Target, an anti-sigma factor antagonist from Eubacteriales: MPVETQLNVKTRDAGGKTLIFDLSGDLTRQGEEEMISSYTLASRRGTIKFIYNFARVGDINSTGIAILIGIISEARKSNNQKIIVCNLNPHYEKVFKMVGLPKYIEIVSEEKQALEDRV

Starting binder, a nanobody (VHH): QVQLVESGGGSVQAGGSLRLSCAASGNTSNIYLMGWFRQGPGKEREGVASIHTDDSATYYTDSVKGRFTISQDNAKNTIYLQMNSLKPEDTAMYFCAGLVQLRRGGGFPSYKLYWGRGTQVTVSS

Backbone model:
């Protein structure tokens, strides 16, 4: 049974009320508190553009998907918040599409696209 | 709690058709999306099709577009997957999934993805 890696969230301020969330480890139940608290703090501090970088994320299970959906649902209450996901591997990109996430968030290949694309 | 029960799986020759059903029971008023995932031998589980319960918007993975159709009957809390022009590569265990908003007082919204037990689809040449 593979050992589950603790989720860690580090943030980088990209200016313009844009925050990059560098995720590492596994997005599962154990990551819920860190995911929610980092989003909530950023939202209270006026972040409008939330870029979630999945480059160092290992496993994502159904609880991890549900955590992300909760964040998306909360962000939609704000009307002006955007969530962008980048560096998602092809397997999880398909999963995100199947649960309907592109209706609510933008999925791009790389962080550069998330920072430069204003549409 | 929500329970999801699939039916309609079986064996069919290539080019044939099958229709899967997934009935939801329990606290179904908070289901926002239902869909189908599949897992072939030695493969990771992949999404096939999904439908939003409120506006019936659908999504399909590219490999099934034009061949599979997802639909819902809200009066019966049931979704269907009509699978036409089946190919051997469609062989997999097919799982129903439901995205449910959990009830809790105030605070941050909470969601859970429920899974059925799966139904086997086998397509032979």
């Amino acid at each position: 049974m593979p050992v589950e890696t603790q989720l860690n969230v580090k943030t980088r301020d990209a200016g313009g009320k844009t925050l990059i969330f560098d995720l590492s480890g596994d997005l599962t139940r154990q990551g819920e508190e860190e995911m929610i608290s980092s989003y909530t703090l950023a939202s209270r501090r006026g972040t409008i553009k939330f870029i979630y970088n999945f480059a160092r994320v290992g496993d994502i299970n159904s609880t991890g998907i549900a955590i992300l959906i909760g964040i998306i649902s909360e962000a939609r209450k704000s009307n002006n918040q955007k969530i962008i996901v980048c560096n998602l591997n092809p397997h999880y990109e398909k999963v995100f599409k199947m649960v309907g996430l592109p209706k609510y968030i933008e999925i791009v290949s790389e962080e550069k696209q998330a920072l430069e694309d204003r549409v | 709690q929500v329970q999801l029960v699939e039916s309609g799986g079986g064996s069919v020759q290539a080019g044939g058709s099958l229709r899967l059903s997934c009935a939801a029971s329990g606290n179904t008023s908070n289901i926002y999306l239902m869909g189908w995932f599949r897992q072939g031998p030695g493969k990771e589980r992949e999404g096939v099709a999904s439908i939003h319960t409120d506006d019936s918007a659908t999504y399909y993975t590219d490999s099934v577009k034009g061949r599979f159709t997802i639909s819902q009957d809200n009066a019966k809390n049931t979704i269907y997957l009509q699978m036409n022009s089946l190919k051997p590569e469609d062989t997999a265990m097919y799982f129903c999934a439901g995205l449910v908003q959990l009830r809790r007082g105030g605070g941050f919204p909470s969601y859970k993805l429920y899974w059925g037990r799966g139904t086997q689809v086998t397509v032979s040449s």

The site is mostly helical. The binder's CDR3 lies across target I36, Y39 and the stretch from S62 to E74, while CDR1 and CDR2 meet the region from target K97 to Y104. Residues are numbered sequentially along each chain, without an antibody scheme. All structures and binding effects here are inferred by computation, not observed. Each step alters the parent, meaning the best design so far.

The first step is Y59D in CDR2, where the tyrosine rests against target K97 and M98. Introduced into the binder, it compromises the predicted affinity. The variant cannot be placed reliably on the target. A small, charged aspartate may be a poor neighbour for the methionine, even with a lysine nearby. The parent stays.

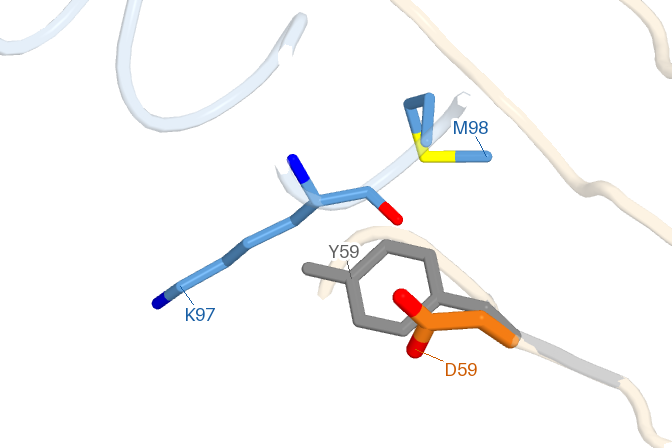
Y59D laid onto the parent's pose near target K97 and M98, with the old side chain gray, the new one orange and target residues blue. These views use one predicted model apiece and draw its polar contacts as dashes; the text follows the consensus of the predictions, so the two can differ.

Next come D55N and Y111R. In CDR2, D55 forms a salt bridge with target K103; in CDR3, Y111 covers target A66, I69 and G70 and hydrogen-bonds to S73. If the binder takes on both, its predicted engagement is impaired, and neither is kept. No dependable pose emerges. Losing the ion pair could be responsible, as could putting a charge on a largely nonpolar patch.

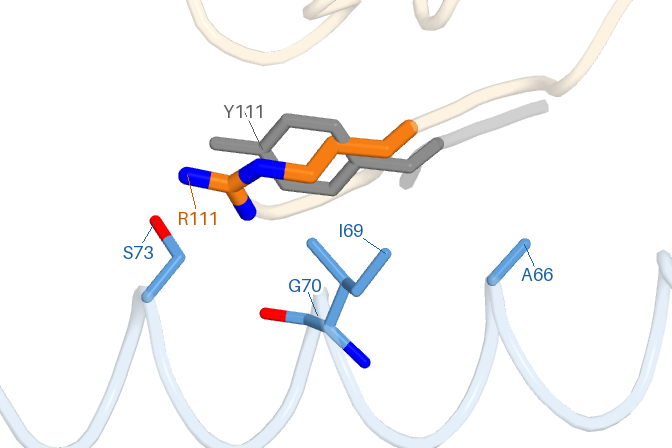
Y111R laid onto the parent's pose, with target A66, I69, G70 and S73.

S110R and Y111F change adjacent CDR3 residues. S110 has no lasting contact with the target, while Y111 lies on the patch from target A66 to S73. If these are introduced, binding is expected to improve, and the variant becomes the parent. R110 forms a salt bridge with target E32, and F111 keeps the ring's packing without the hydrogen bond. The new ion pair is a plausible source of the gain, though neither replacement is tested alone.

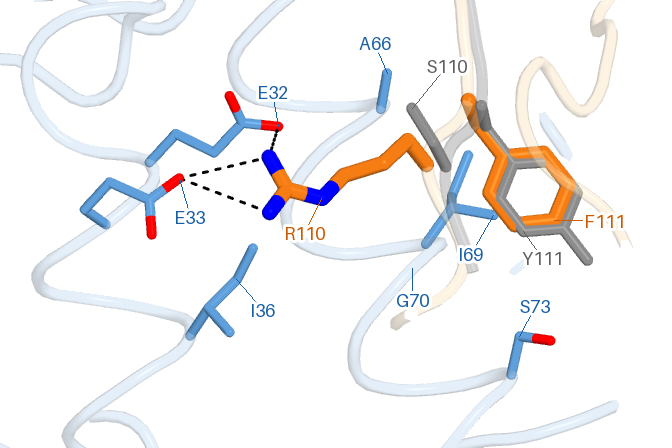
S110R and Y111F, with target E32, I36, A66, I69, G70 and S73.

H52F replaces a CDR2 histidine lying against target K103, and R110G removes the arginine paired with target E32. Carrying both, the binder forms a predicted interaction far weaker than the parent's. The model finds no trustworthy pose. Glycine gives up the salt bridge and may loosen CDR3, but the larger ring at binder position 52 could also contribute.

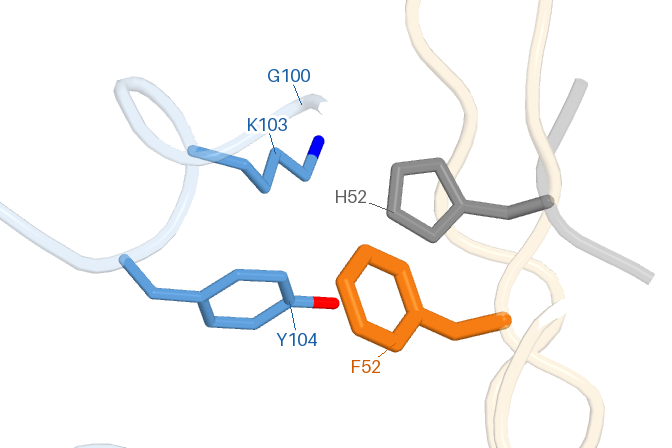
H52F, with target G100, K103 and Y104.

F108R alters the CDR3 phenylalanine that sits among target I36, Y39, G70, I71 and E74. With it, the binder appears in the model to bind far less tightly. Its position on the target becomes uncertain. This mostly hydrophobic pocket probably suits a flat, nonpolar ring much better than a charged side chain, despite the neighbouring glutamate.

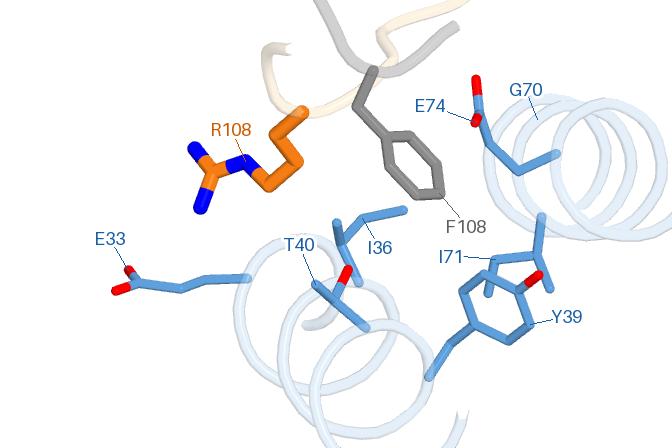
F108R, with target I36, Y39, G70, I71 and E74.

L113F enlarges a CDR3 residue whose leucine reaches only target S62. Introduced into the binder, it gives a greatly improved predicted affinity and is carried forward. F113 still meets S62 and extends to target I65, I69 and V99. The ring seems to cover hydrophobic surface beyond the leucine's reach, and as the only replacement it earns the credit.

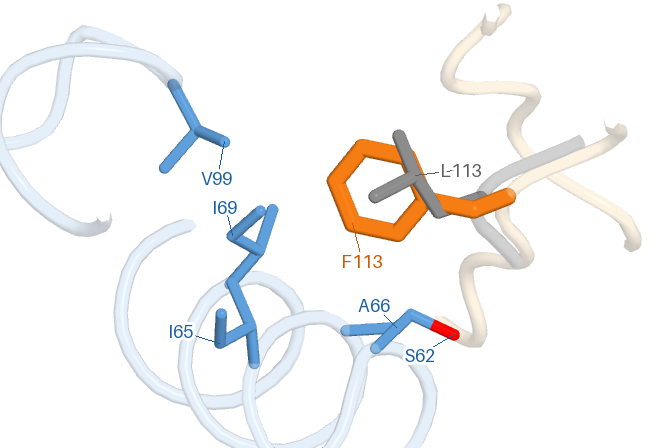
L113F, with target S62, I65, A66, I69 and V99.

G107E and F108M follow in CDR3. G107 just grazes target K77, and F108 fills the pocket between target I36 and E74. If the binder takes on this pair, its modelled engagement is impaired, so the parent stands. E107 only skims target R44, E74 and K77. M108 keeps target I36, Y39 and E74 but loses G70 and I71, suggesting that a flexible chain fills the pocket less well than a ring. The hydrogen bond from binder framework residue E44 to target H91 also disappears.

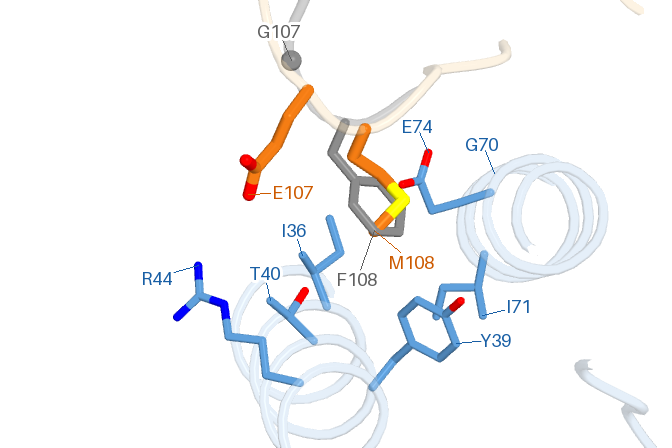
G107E and F108M, with target I36, Y39, R44, G70, I71 and E74.

L33A trims a CDR1 leucine that touches target V99, and Y59N replaces the tyrosine on target K97 and M98. If both are introduced, predicted binding stays about the same, and the parent is retained. A33 has no persistent contact, N59 still meets target M98, and binder F37 loses its contact with that methionine. Neither large side chain seems essential, so the earlier Y59D result may owe more to charge than to the missing ring.

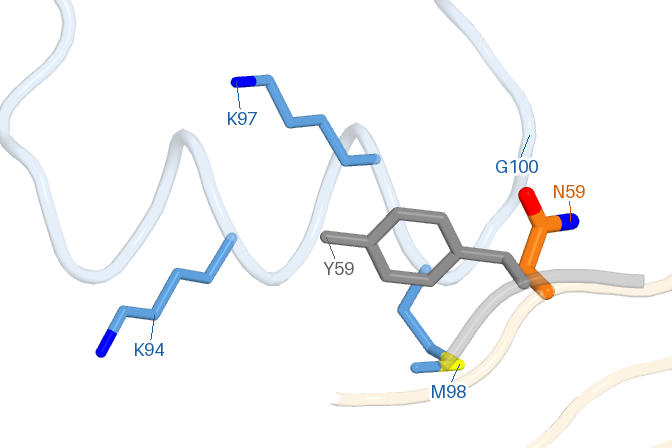
Y59N, with target K94, K97, M98 and G100.

F108Y adds a hydroxyl to the ring in the target's I36 pocket, while R110G removes the arginine that lies on target I36 and pairs with E32. Carrying these, the binder forms a computed interaction much weaker than the parent's. Y108 hydrogen-bonds to the backbone of target I71 but loses Y39, and G110 offers no stable contact. Binder P109 slips off target S73 and E74, and binder F113 off target I69. The loop appears to shift, and either replacement could be the cause.

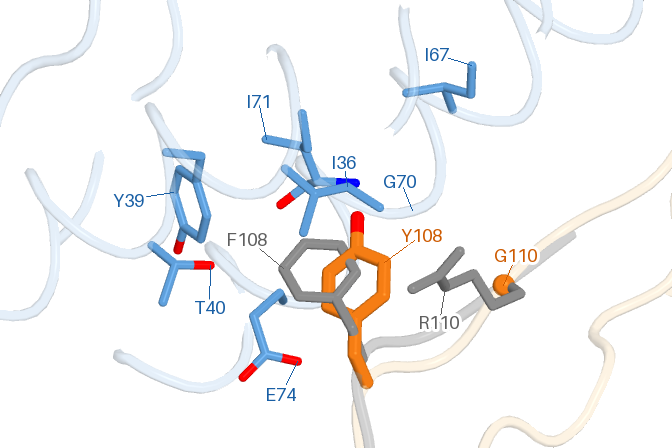
F108Y and R110G, with target I36, Y39, G70, I71 and E74.

L33Y enlarges the leucine on target V99, and P109E replaces the CDR3 proline resting on target S73 and E74. With them, the binder is predicted to bind less tightly, and both are dropped. Yet Y33 adds target M98, while E109 hydrogen-bonds to target S73 and, through backbone, to E74, and forms a salt bridge with K77. These contacts do not explain the decline; the proline's rigidity may be worth more than the polar bonds.

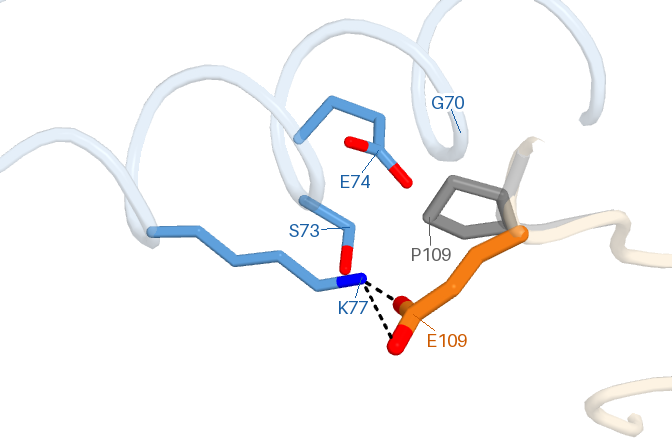
P109E, with target G70, S73, E74 and K77.

S50L is combined with F108Y. In CDR2, S50 touches target M98 and hydrogen-bonds to its backbone; F108 occupies the pocket by target Y39. Introduced into the binder, the pair severely compromises the predicted affinity. L50 meets target M98 and V99 without the hydrogen bond, and Y108 again bonds to the target I71 backbone and loses Y39. Binder L33 and F113 both leave target V99, and F113 also leaves I69. The leucine may crowd this area, although F108Y has now appeared in two poor variants.

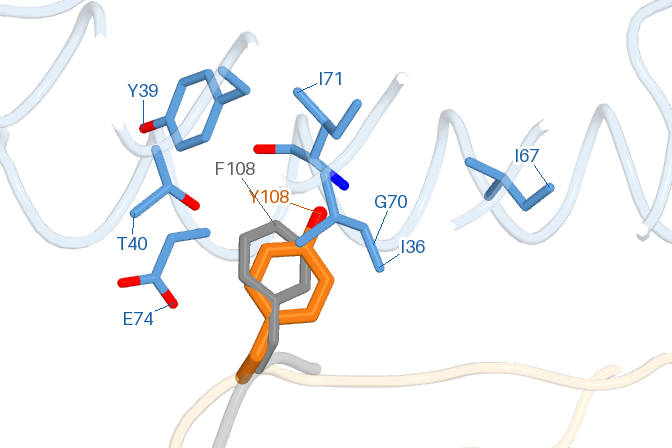
F108Y, with target I36, Y39, G70, I71 and E74.

S50G removes the serine side chain at target M98, and G107P stiffens the glycine near target K77. If the binder takes on both, its engagement is expected to be impaired. G50 and P107 make only glancing contact. Binder H52 gains a hydrogen bond to the target V99 backbone, but binder E44 loses target H91, and binder F113 loses target I69 and V99. A missing serine anchor or an altered CDR3 shape could account for this, and the parent stays.

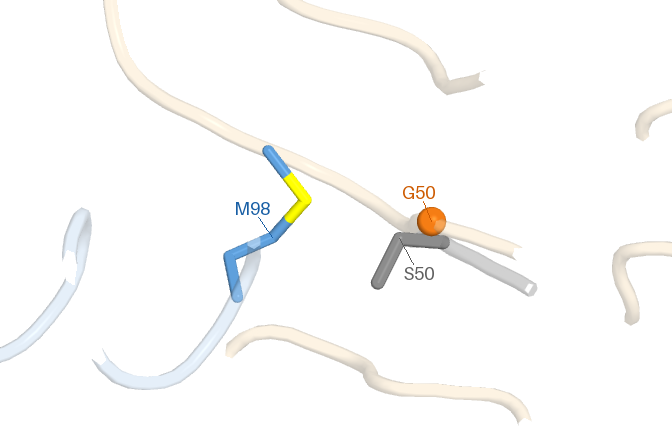
S50G, with target M98.

S50N and F111W enlarge the serine bonded to target M98 and the ring on target A66, I69, G70 and S73. If they are introduced, predicted binding weakens sharply. N50 keeps the backbone hydrogen bond but not the packing, and W111 touches the same residues as the phenylalanine. Binder P109 loses target S73 and binder F113 loses target I69, which suggests that added bulk displaces the neighbours.

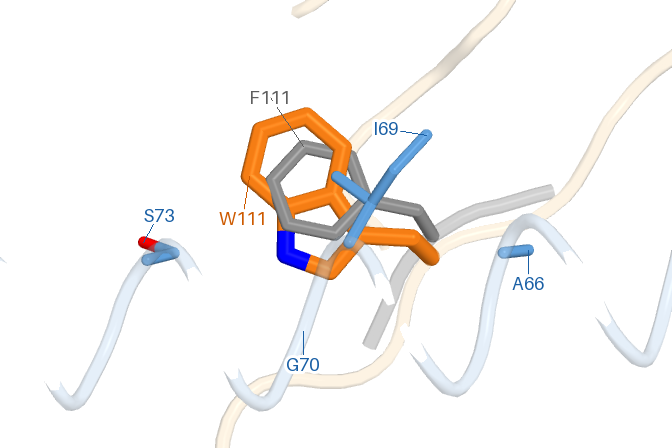
F111W, with target A66, I69, G70 and S73.

H52I replaces a histidine that now only brushes target V99, G100 and Y104, and L99I reshapes a CDR3 leucine lying on target I69. Carrying both, the binder forms a predicted interaction stronger than the parent's and takes its place. I52 remains peripheral, while binder I99 touches target V99 as well as I69. Binder Y32, in CDR1, gains a hydrogen bond to the target V99 backbone, though binder E44 loses target H91 and binder F113 loses target I69. A closer fit around target V99 may be the reason, with neither replacement isolated.

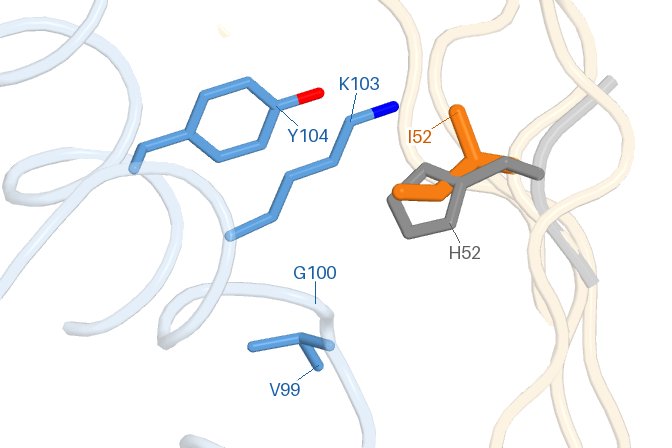
H52I, with target V99, G100, K103 and Y104.

F111W is then tried alone, at the ring covering target A66, I69, G70 and S73. With it, the binder appears in the model to bind less tightly, so phenylalanine stays. The tryptophan gains no new partner, and binder P109 again loses target S73. The double ring probably takes more room than this patch allows.

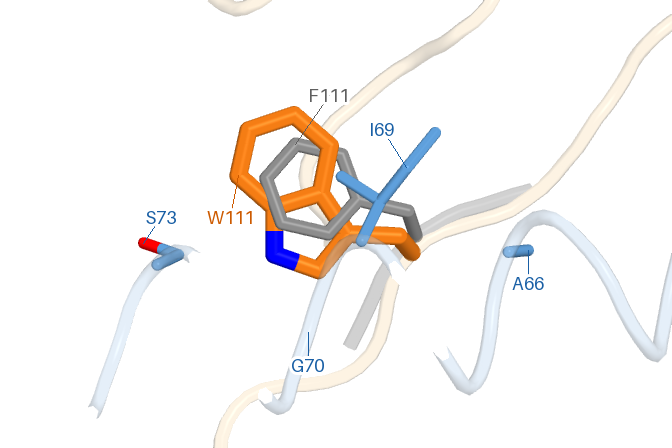
F111W, with target A66, I69, G70 and S73.

D55S removes the charge paired with target K103, and P109L replaces the proline on target S73 and E74. Introduced together, they give a badly compromised predicted affinity. S55 scarcely reaches the lysine, while L109 keeps target S73 and makes a backbone hydrogen bond with E74. Binder Y59 moves from target G100 to K97 and M98, and binder Y32 leaves target Y104. Both the lost salt bridge and a looser CDR3 are plausible causes.

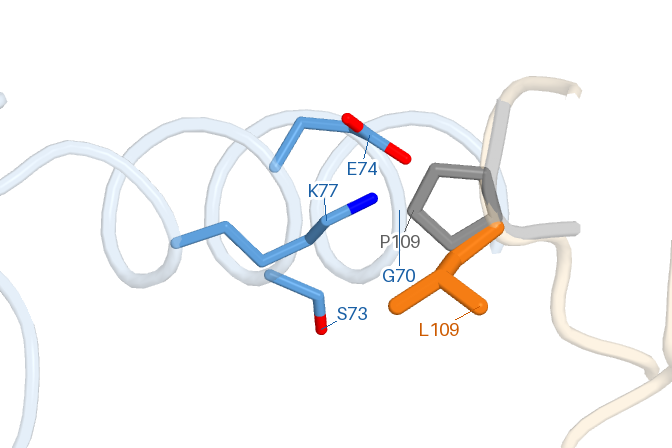
P109L, with target G70, S73, E74 and K77.

I99L and R110S restore two starting residues. Binder I99 touches target I69 and V99, and R110 engages target E32 and I36. If the binder takes on both, its predicted engagement is impaired, and the parent is kept. L99 reaches only target I69, S110 holds no contact, and binder Y32 loses target V99 and Y104. This fits a role for the isoleucine, the arginine or both.

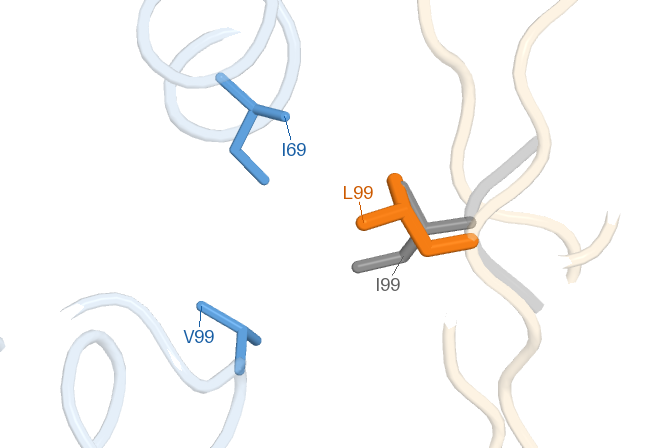
I99L, with target I69 and V99.

G107Y puts a large ring in place of the glycine that grazes target K77. If it is introduced, binding is expected to stay about the same, and it is not adopted. Y107 merely brushes target E74 and K77. The position probably lies at the rim, where bulk is tolerated but adds little.

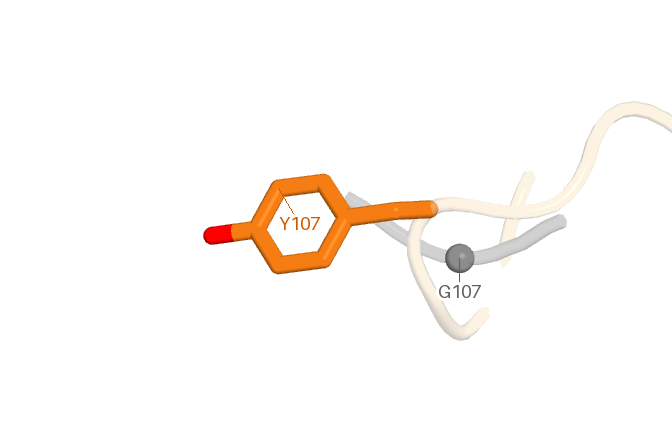
G107Y, with no target residue close enough to be drawn.

The best design overall carries H52I, L99I, S110R, Y111F and L113F. It is predicted to bind far better than the starting binder, with a confidently modelled interface.

Final sequence: QVQLVESGGGSVQAGGSLRLSCAASGNTSNIYLMGWFRQGPGKEREGVASIITDDSATYYTDSVKGRFTISQDNAKNTIYLQMNSLKPEDTAMYFCAGIVQLRRGGGFPRFKFYWGRGTQVTVSS

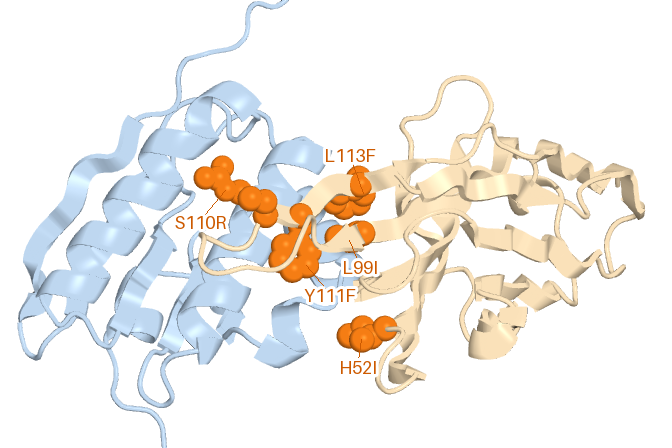
The final complex, with the target pale blue, the binder pale orange and the side chains that differ from the start as orange spheres.

For this target, the predictions favor an interface carried by three CDR3 phenylalanines: F108 in the pocket of target I36, Y39 and I71, F111 over target A66 to S73, and F113 against target S62, I65 and V99. Binder I99 extends this nonpolar surface, and P109 probably holds the loop in shape. Around it, they favor binder R110 opposite target E32, binder D55 opposite target K103, and a small hydrogen-bonding serine at binder position 50. Support for I99, P109, R110, D55 and S50, and for the peripheral I52, comes only from paired replacements. Binder positions 33, 59 and 107 allow some variation.

The clearest things to avoid in the binder are arginine at 108, tryptophan at 111 and aspartate at 59. Variants with tyrosine or methionine at 108, or without the proline or either salt bridge, are also predicted to bind less well. Extra polar bonds do not by themselves signal a gain, whereas the clearest predicted improvement comes from covering more of the target's hydrophobic surface.